The starting design is a 115-residue nanobody aimed at a bacterial DUF1828 domain-containing protein. All structures here are computer predictions, and effects on binding are judged from those modelled interfaces rather than measured.

Target sequence: MNANIRNRLNIEIKKAYYVFTRYKSPCTFAILYHEEELHVAKLGEFVRISDHLLKVDDNHYFINFAFTEQNGAFKASQNLILYLDKHFNNRTSCIAVDTFDSTHSSTIVINRLMQILQEIKKDPYSRIEDENILNGLV

Starting nanobody: QVQLQESGGGLVQPGGSLRLSCAASGSIADFYYVGWYRQPPGKQREWVATIYRNGRLRYADSVKGRFAISRDNAKNTVYLQMNDLKPEDTAVYYCNARQGGRQSWGQGTQVTVSS

Structure prediction before any mutation:
């Protein structure tokens, strides 16, 4: 991940922490893996206007589900997978969703989400997982 | 919203066994995972074991080889078989699951391992 993308992710996460601190508004972070080419404009059709999207690389998007607690973000991720499966006519996308914890650095947030994605990819039937899949990993 | 109810806790001597049950109000066949956590007296809640939808099992290092998690889809119940119990296993045990879009917790069952 290049330094420019890291800086933009850090800014997005810190802005979300500021909003939480000031307004107690919930948010939930996720990373989408997509095997096929996915332009941000197309992805934008499948999420809410309040959701913030940031392309991480050719196969990954960071998503901030603004004003959304983890259960809502997990449901939104289920809907997003359905839209992407229909759009690609395949089953090659997956989503990591984490619990919100404002004590985490941006590095910890991204590393945890990437670790969740790595565990999803080990199971051909897994499409969406939360932080529970990190239990017991070293 | 699924409801989870733990049972099977109690007082047992060191080296003894207990089987905990986590009964769900809905079908567990479509759960993303069901897990067990415990909260020892005066300590933070800690993870114990998880069974995933695909059947994969994971255990905390402190319980590997002594505890076994399993499920019975027909009874909508997940079990934690606890063998060779030690005083440090004393805790309130909670089950936790994600079904549909929601994560749920049970109310807990007390396990006490004491001479």
């Amino acid at each position: 991940m290049n330094a420019n993308i890291r800086n933009r992710l850090n800014i997005e996460i810190k802005k979300a922490y500021y909003v939480f601190t000031r307004y107690k508004s919930p948010c939930t972070f996720a990373i989408l893996y997509h095997e096929e080419e996915l332009h941000v404009a197309k992805l934008g059709e499948f999420v809410r206007i309040s959701d913030h999207l940031l392309k991480v690389d050719d196969n990954h998007y960071f998503i901030n589900f603004a004003f959304t607690e983890q259960n809502g973000a997990f449901k939104a991720s289920q809907n997003l997978i359905l839209y992407l499966d229909k759009h690609f006519n395949n089953r090659t996308s997956c989503i990591a969703v984490d619990t919100f914890d404002s004590t985490h650095s941006s590095t910890i947030v991204i590393n945890r989400l990437m670790q969740i994605l790595q565990e999803i990819k080990k199971d051909p039937y897994s499409r969406i997982e939360d932080e529970n899949i990190l239990n017991g990993l070293v | 919203q699924v409801q989870l109810q733990e049972s099977g806790g109690g007082l047992v001597q060191p080296g003894g066994s207990l089987r905990l049950s986590c009964a769900a109000s809905g079908s567990i066949a479509d759960f993303y995972y069901v897990g067990w956590y415990r909260q020892p007296p005066g300590k933070q809640r800690e993870w114990v074991a998880t069974i995933y939808r695909n059947g994969r099992l994971r255990y905390a290092d402190s319980v590997k080889g002594r505890f076994a998690i399993s499920r019975d889809n027909a009874k909508n119940t997940v079990y934690l078989q606890m063998n060779d119990l030690k005083p440090e296993d004393t805790a309130v045990y909670y089950c936790n699951a994600r079904q549909g879009g929601r994560q749920s917790w049970g109310q807990g069952t007390q396990v006490t391992v004491s001479s």

Numbering runs sequentially along each chain, without an antibody scheme. The binder's CDR3 and Tyr32 of CDR1 lie against the target helix carrying Asn71, Phe74 and Gln78, while binder Tyr33, Arg98 and Gln103 converge on target Asp130. CDR2 and the framework residues Tyr37 and Trp47 cover the target's tail from Asn132 onward, and CDR2 also reaches target Glu119 and Asp123.

Each step makes replacements in the reference, the best design so far.

## Step 1: R102A/Q103R

In CDR3, Arg102 only grazes target Asn71, while Gln103 hydrogen-bonds to Asn71 through its backbone and also to target Asp130. What happens if the positive charge moves along by one position?

Prediction: The pair is predicted to improve binding and becomes the reference. Arg103 keeps the backbone bond, adds one to target Thr99 and forms salt bridges with target Asp130 and Glu131. Ala102 remains peripheral. The charge is probably better placed beside these acids, though neither replacement is tested alone.

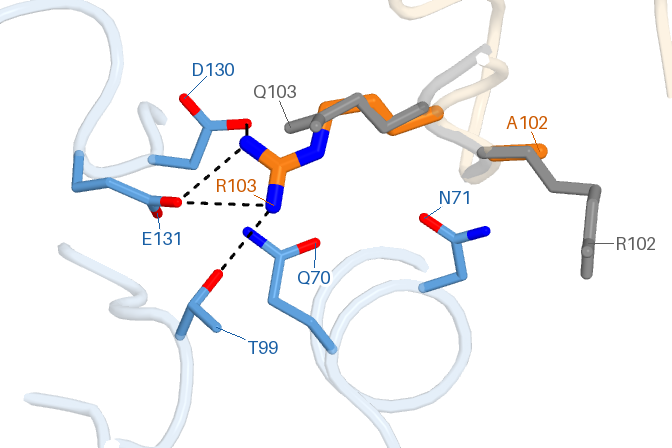
Q103R and R102A near target Asn71, Asp130 and Glu131, with old side chains gray, new ones orange and target residues blue. Throughout, dashed lines are the polar contacts of just the one model drawn; a bond that most other predictions lack is treated as absent in the text.

## Step 2: Y52R/R103N

Tyr52 in CDR2 hydrogen-bonds to target Asn132, and Arg103 pairs with target Asp130 and Glu131. Can an arginine in CDR2 stand in for one in CDR3?

Prediction: Predicted binding is weaker, so the reference stays. Arg52 only skims the target, and Asn103 makes no lasting contact. The binder shifts, and its Tyr32 and Tyr33 lose their bonds to target Gln78 and Asp130. Removing two anchors probably lets it slide.

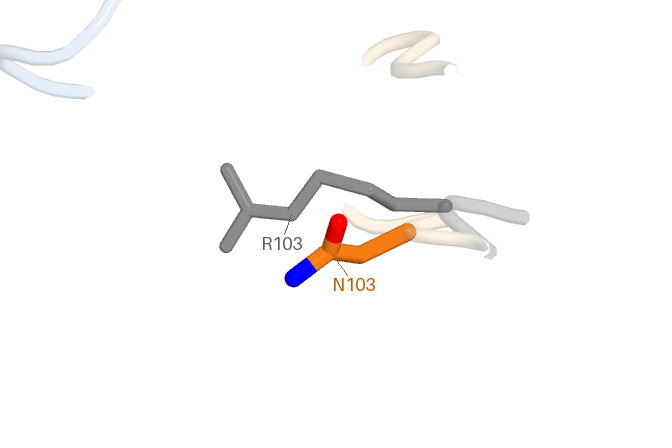
R103N, with the earlier binder laid onto the new pose and no target residue near enough to draw.

## Step 3: A29S/G100A

Ala29 in CDR1 has no regular contact with the target, and Gly100 in CDR3 now just brushes target Phe74 and Gln78. Do such small additions matter?

Prediction: The change is predicted to be advantageous, and both replacements are carried forward. Ser29 stays out of contact, but Ala100 makes a backbone-to-backbone hydrogen bond with target Lys75. Binder Tyr52 also meets target Glu129, and binder Arg56 pairs with target Glu119. Alanine, less flexible than glycine, may steady the loop, although Ser29 could contribute.

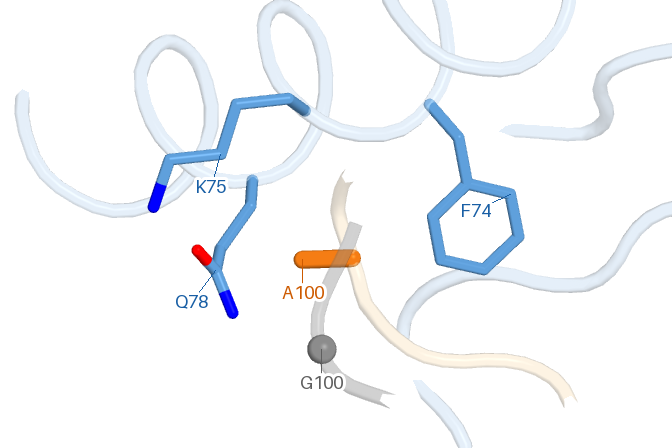
G100A beside target Phe74, Lys75 and Gln78.

## Step 4: N54E/R98N

Asn54 in CDR2 hydrogen-bonds to target Asp123. Arg98 in CDR3 bonds to target Gln70 and Asn71, rests against Phe74 and forms a salt bridge with Asp130. How does a more negative binder fare?

Prediction: It is far less likely to bind, by the model, which cannot place it reliably. Asparagine is uncharged and probably too short for the work of Arg98, and Glu54 may repel target Asp123.

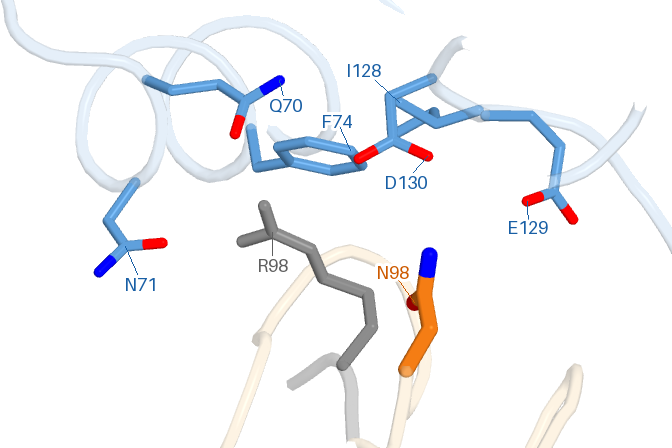
R98N among target Gln70, Asn71, Phe74 and Asp130.

## Step 5: A102R/R103Q

Ala102 sits at the edge of target Asn71, and Arg103 bridges to target Asp130 and Glu131. What if both return to their starting identities?

Prediction: The reversal is predicted to be very damaging. Gln103 keeps only the backbone bond to Asn71, and Arg102 again hardly engages. Net charge is unchanged, which suggests that the position of the charge is what counts.

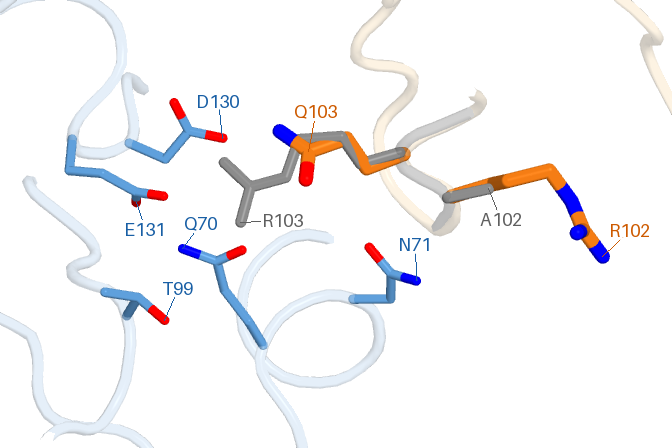
R103Q and A102R near target Asn71, Asp130 and Glu131.

## Step 6: G101I/A102S

In CDR3, Gly101 lightly touches target Asn71 and Lys75, and Ala102 grazes Asn71. Is there room for a branched hydrophobic side chain and a hydroxyl?

Prediction: The pair is predicted to impair binding and is dropped. Ile101 does lie against target Phe74, Lys75 and Gln78, while Ser102 adds little. However, binder Tyr32 loses Phe74 and Gln78, and binder Tyr37 loses its bond to target Asn132. Isoleucine may be competing with Tyr32 for the same surface.

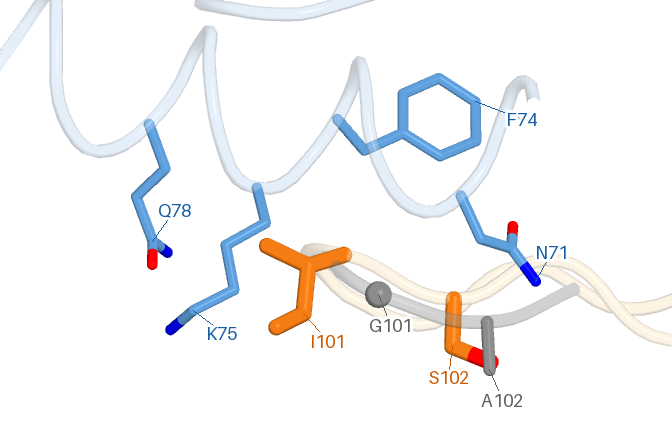
G101I and A102S beside target Asn71, Phe74, Lys75 and Gln78.

## Step 7: Y33H/G101T

Tyr33 in CDR1 hydrogen-bonds to target Asp130 and nestles against both it and Asn132. Gly101 skims the target helix. Will a smaller polar ring and a threonine serve?

Prediction: Predicted binding is much weaker, with no dependable arrangement of the complex. Histidine may fall short of Asp130, and threonine may restrict the CDR3 turn. Their effects cannot be separated.

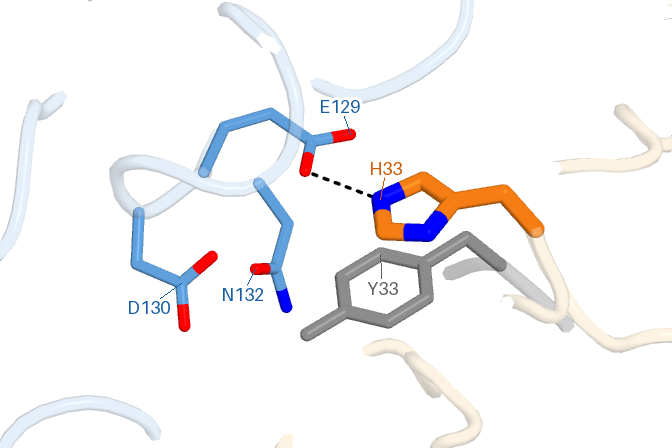
Y33H near target Glu129, Asp130 and Asn132.

## Step 8: R98S

Arg98 links target Gln70, Asn71 and Phe74 on the helix to Asp130 in a loop. Can the rest of the interface manage with a small serine here?

Prediction: This single replacement is predicted to be severely damaging, and the model finds no convincing placement. Serine has neither the reach nor the charge of arginine, which probably ties these two parts of the site together.

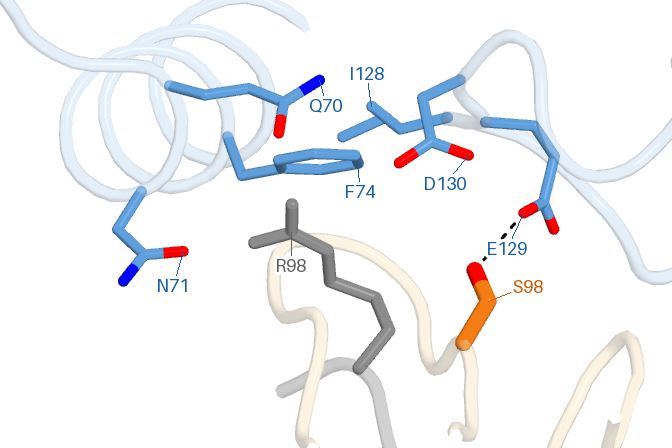
R98S among target Gln70, Asn71, Phe74 and Asp130.

## Step 9: R98Q/R103L

Both CDR3 arginines form salt bridges with target Asp130, and Arg103 also reaches Glu131. Can fairly long neutral side chains take over?

Prediction: The variant is much less likely to bind, by the model, and its position is uncertain. Glutamine can donate hydrogen bonds and leucine can pack, but neither offsets the target's negative charge, the likely problem.

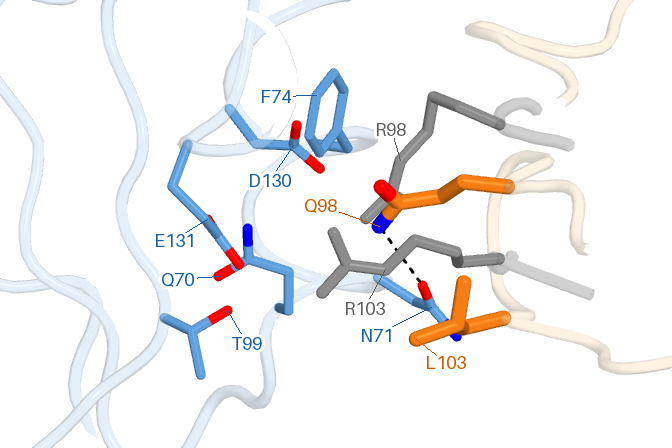
R98Q and R103L near target Phe74, Asp130 and Glu131.

## Step 10: Y33N

Tyr33 offers target Asp130 a hydrogen bond and lays its ring against Asp130 and Asn132. Is a short polar side chain enough?

Prediction: Asparagine is predicted to impair binding and is not kept. It bonds to target Glu129 instead, while binder Tyr37 and Tyr52 lose bonds to target Asn135 and Asn132, respectively. The ring probably helps seat its neighbours.

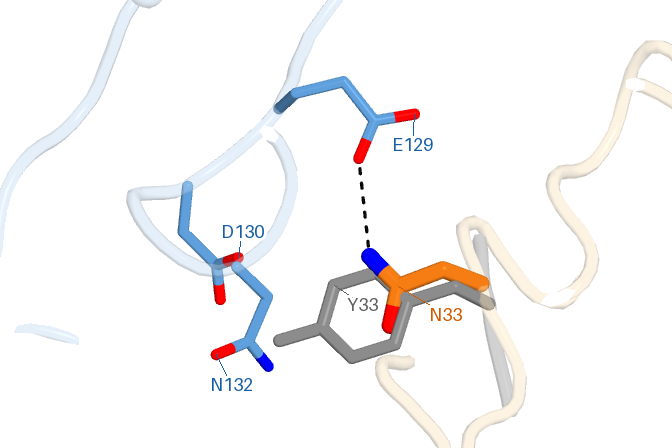
Y33N near target Glu129, Asp130 and Asn132.

## Step 11: R53K/G101L

Arg53 in CDR2 just reaches target Tyr125, and Gly101 lies at the fringe of target Asn71 and Lys75. What comes of pairing a conservative swap with added bulk?

Prediction: Predicted binding weakens greatly. Lys53 remains marginal and Leu101 leans on Lys75, but binder Tyr52 loses target Glu129 and Ile133, and binder Arg56 loses its salt bridge to target Glu119. Bulk in CDR3 might tilt the binder, though the contacts do not establish the cause.

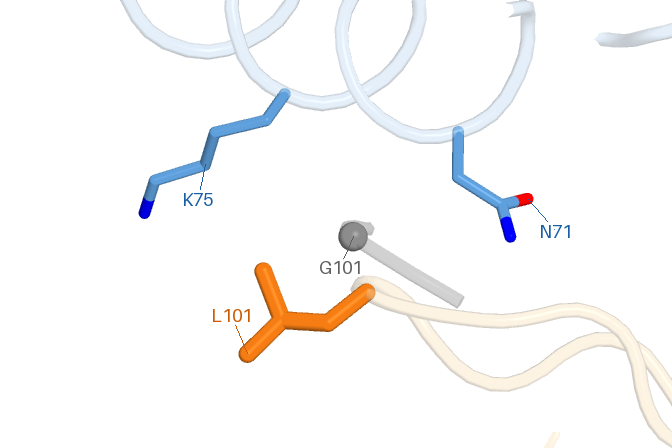
G101L beside target Asn71 and Lys75.

## Step 12: N54S

Asn54 in CDR2 sits against target Asp123 and hydrogen-bonds to it. How does a shorter hydrogen-bond donor compare?

Prediction: Serine is predicted to be advantageous, and this design becomes the reference. Ser54 keeps the bond with less bulk, and across the interface binder Ala100 settles against target Gln78. The smaller side chain may let the binder seat better, but the contacts explain little of the gain.

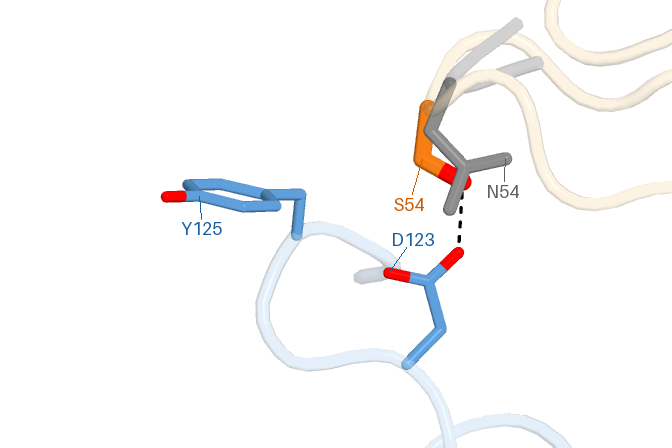
N54S near target Asp123 and Tyr125.

## Step 13: Y33L

Tyr33 still bonds to target Asp130 and lies against it and Asn132. Can a purely hydrophobic side chain fill that space?

Prediction: Leucine is predicted to impair binding severely, leaving no trustworthy model of the complex. It lacks both the flat ring and the hydroxyl, and probably suits this polar patch poorly.

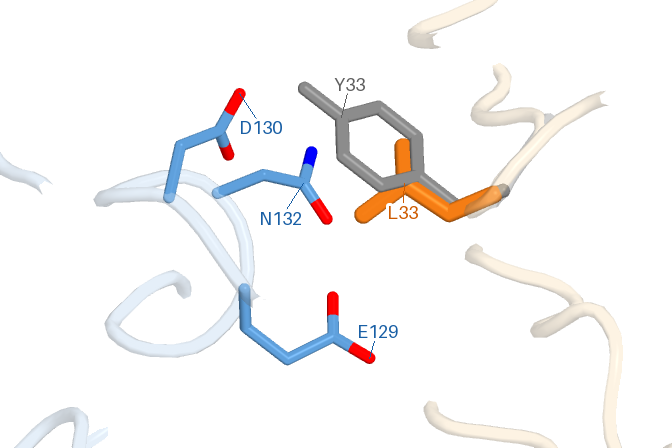
Y33L, laid onto the earlier design's pose, near target Glu129, Asp130 and Asn132.

## Step 14: Y33F/S54K

Tyr33 hydrogen-bonds to target Asp130, and Ser54 to target Asp123. What if the ring stays without its hydroxyl, and position 54 turns positive?

Prediction: The design is far less likely to bind, by the model. Phe33 preserves the packing but cannot make the hydrogen bond. Lys54 lies against target Tyr125 instead of pairing with Asp123, and binder Arg103 loses a bond to target Gln70. Either replacement could be responsible.

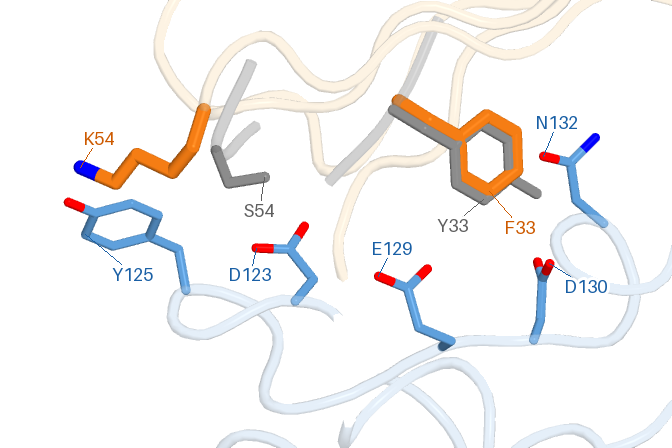
Y33F and S54K near target Asp123, Tyr125, Asp130 and Asn132.

## Step 15: R58M/A100Y

Arg58 in CDR2 hydrogen-bonds to the backbone of target Ile133 and Asn135. Ala100 fits against target Lys75 and Gln78, with a backbone bond to Lys75. How do a methionine and a large ring compare?

Prediction: Together they are predicted to be very damaging. Met58 touches target Ile133 and Gly136, but its side chain cannot donate hydrogen bonds. Tyr100 still covers Lys75 and Gln78, with its backbone bond moving to Gln78. The new packing apparently fails to repay the lost bonds.

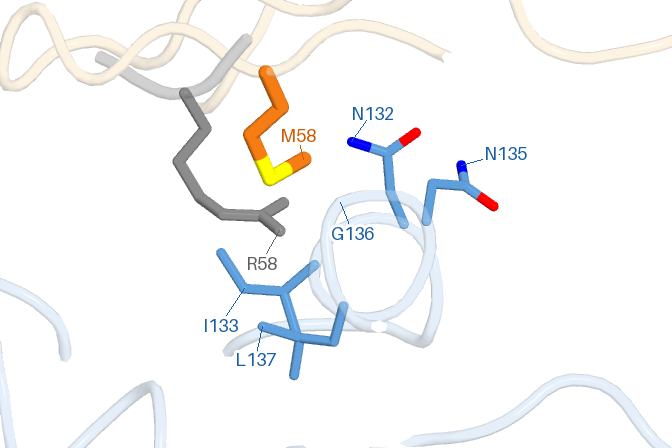
R58M beside target Ile133, Asn135 and Gly136.

## Step 16: Y32R/A102I

Tyr32 in CDR1 rests against target Phe74 and Ile128 and hydrogen-bonds to Gln78, while Ala102 scarcely meets target Asn71. Would another arginine and a bulkier CDR3 suit this site?

Prediction: Predicted binding is far weaker, so the reference stands. Arg32 forms a salt bridge with target Glu129 and bonds to the Ile128 backbone, and Ile102 contacts target Asn71 and Lys75. Yet Phe74 loses its aromatic partner, and binder Tyr52 loses target Glu129, Asn132 and Ile133. Those losses probably outweigh the gains.

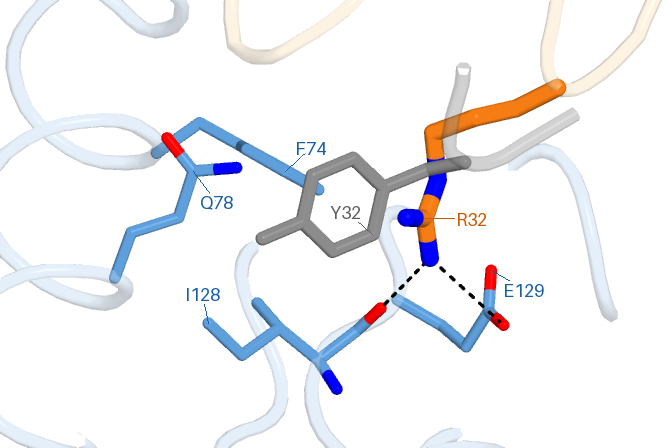
Y32R near target Phe74, Gln78, Ile128 and Glu129.

## The final design and the target's preferences

The best design comes from step 12 and carries A29S/N54S/G100A/R102A/Q103R. The model is confident of its interface and predicts much stronger binding than at the start.

Final sequence: QVQLQESGGGLVQPGGSLRLSCAASGSISDFYYVGWYRQPPGKQREWVATIYRSGRLRYADSVKGRFAISRDNAKNTVYLQMNDLKPEDTAVYYCNARQAGARSWGQGTQVTVSS

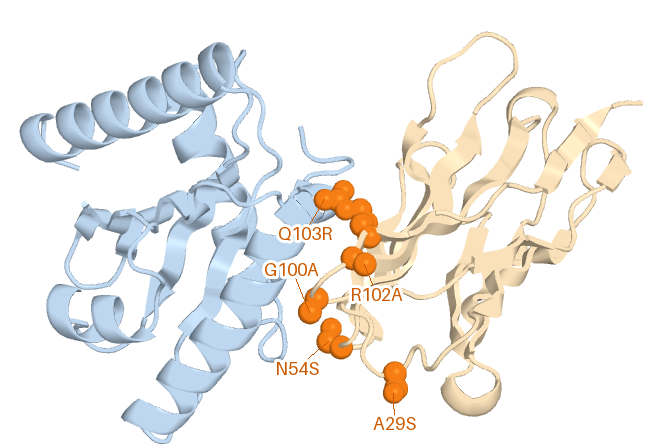
The final complex, with the target pale blue, the binder pale orange and side chains that differ from the start as orange spheres.

The predictions favor a binder that surrounds target Asp130 with arginines at 98 and 103 and a tyrosine at 33. Single replacements support Arg98 and Tyr33 most directly. Around this core, they favor Tyr32 against target Phe74 and Ile128, Tyr52 against Asn132 and Ile133, and Arg58 bonding to the backbone of the target's tail, although these were only changed in pairs. Binder Tyr37, Trp47 and Arg56 also contribute contacts but were never varied.

At the edges, the predictions favor small residues: serine at 54 facing target Asp123, and Ala100, Gly101 and Ala102 along the target helix. They argue against neutralizing the central arginines, replacing the contact tyrosines, or adding bulk to the tip of CDR3, even when doing so creates new contacts.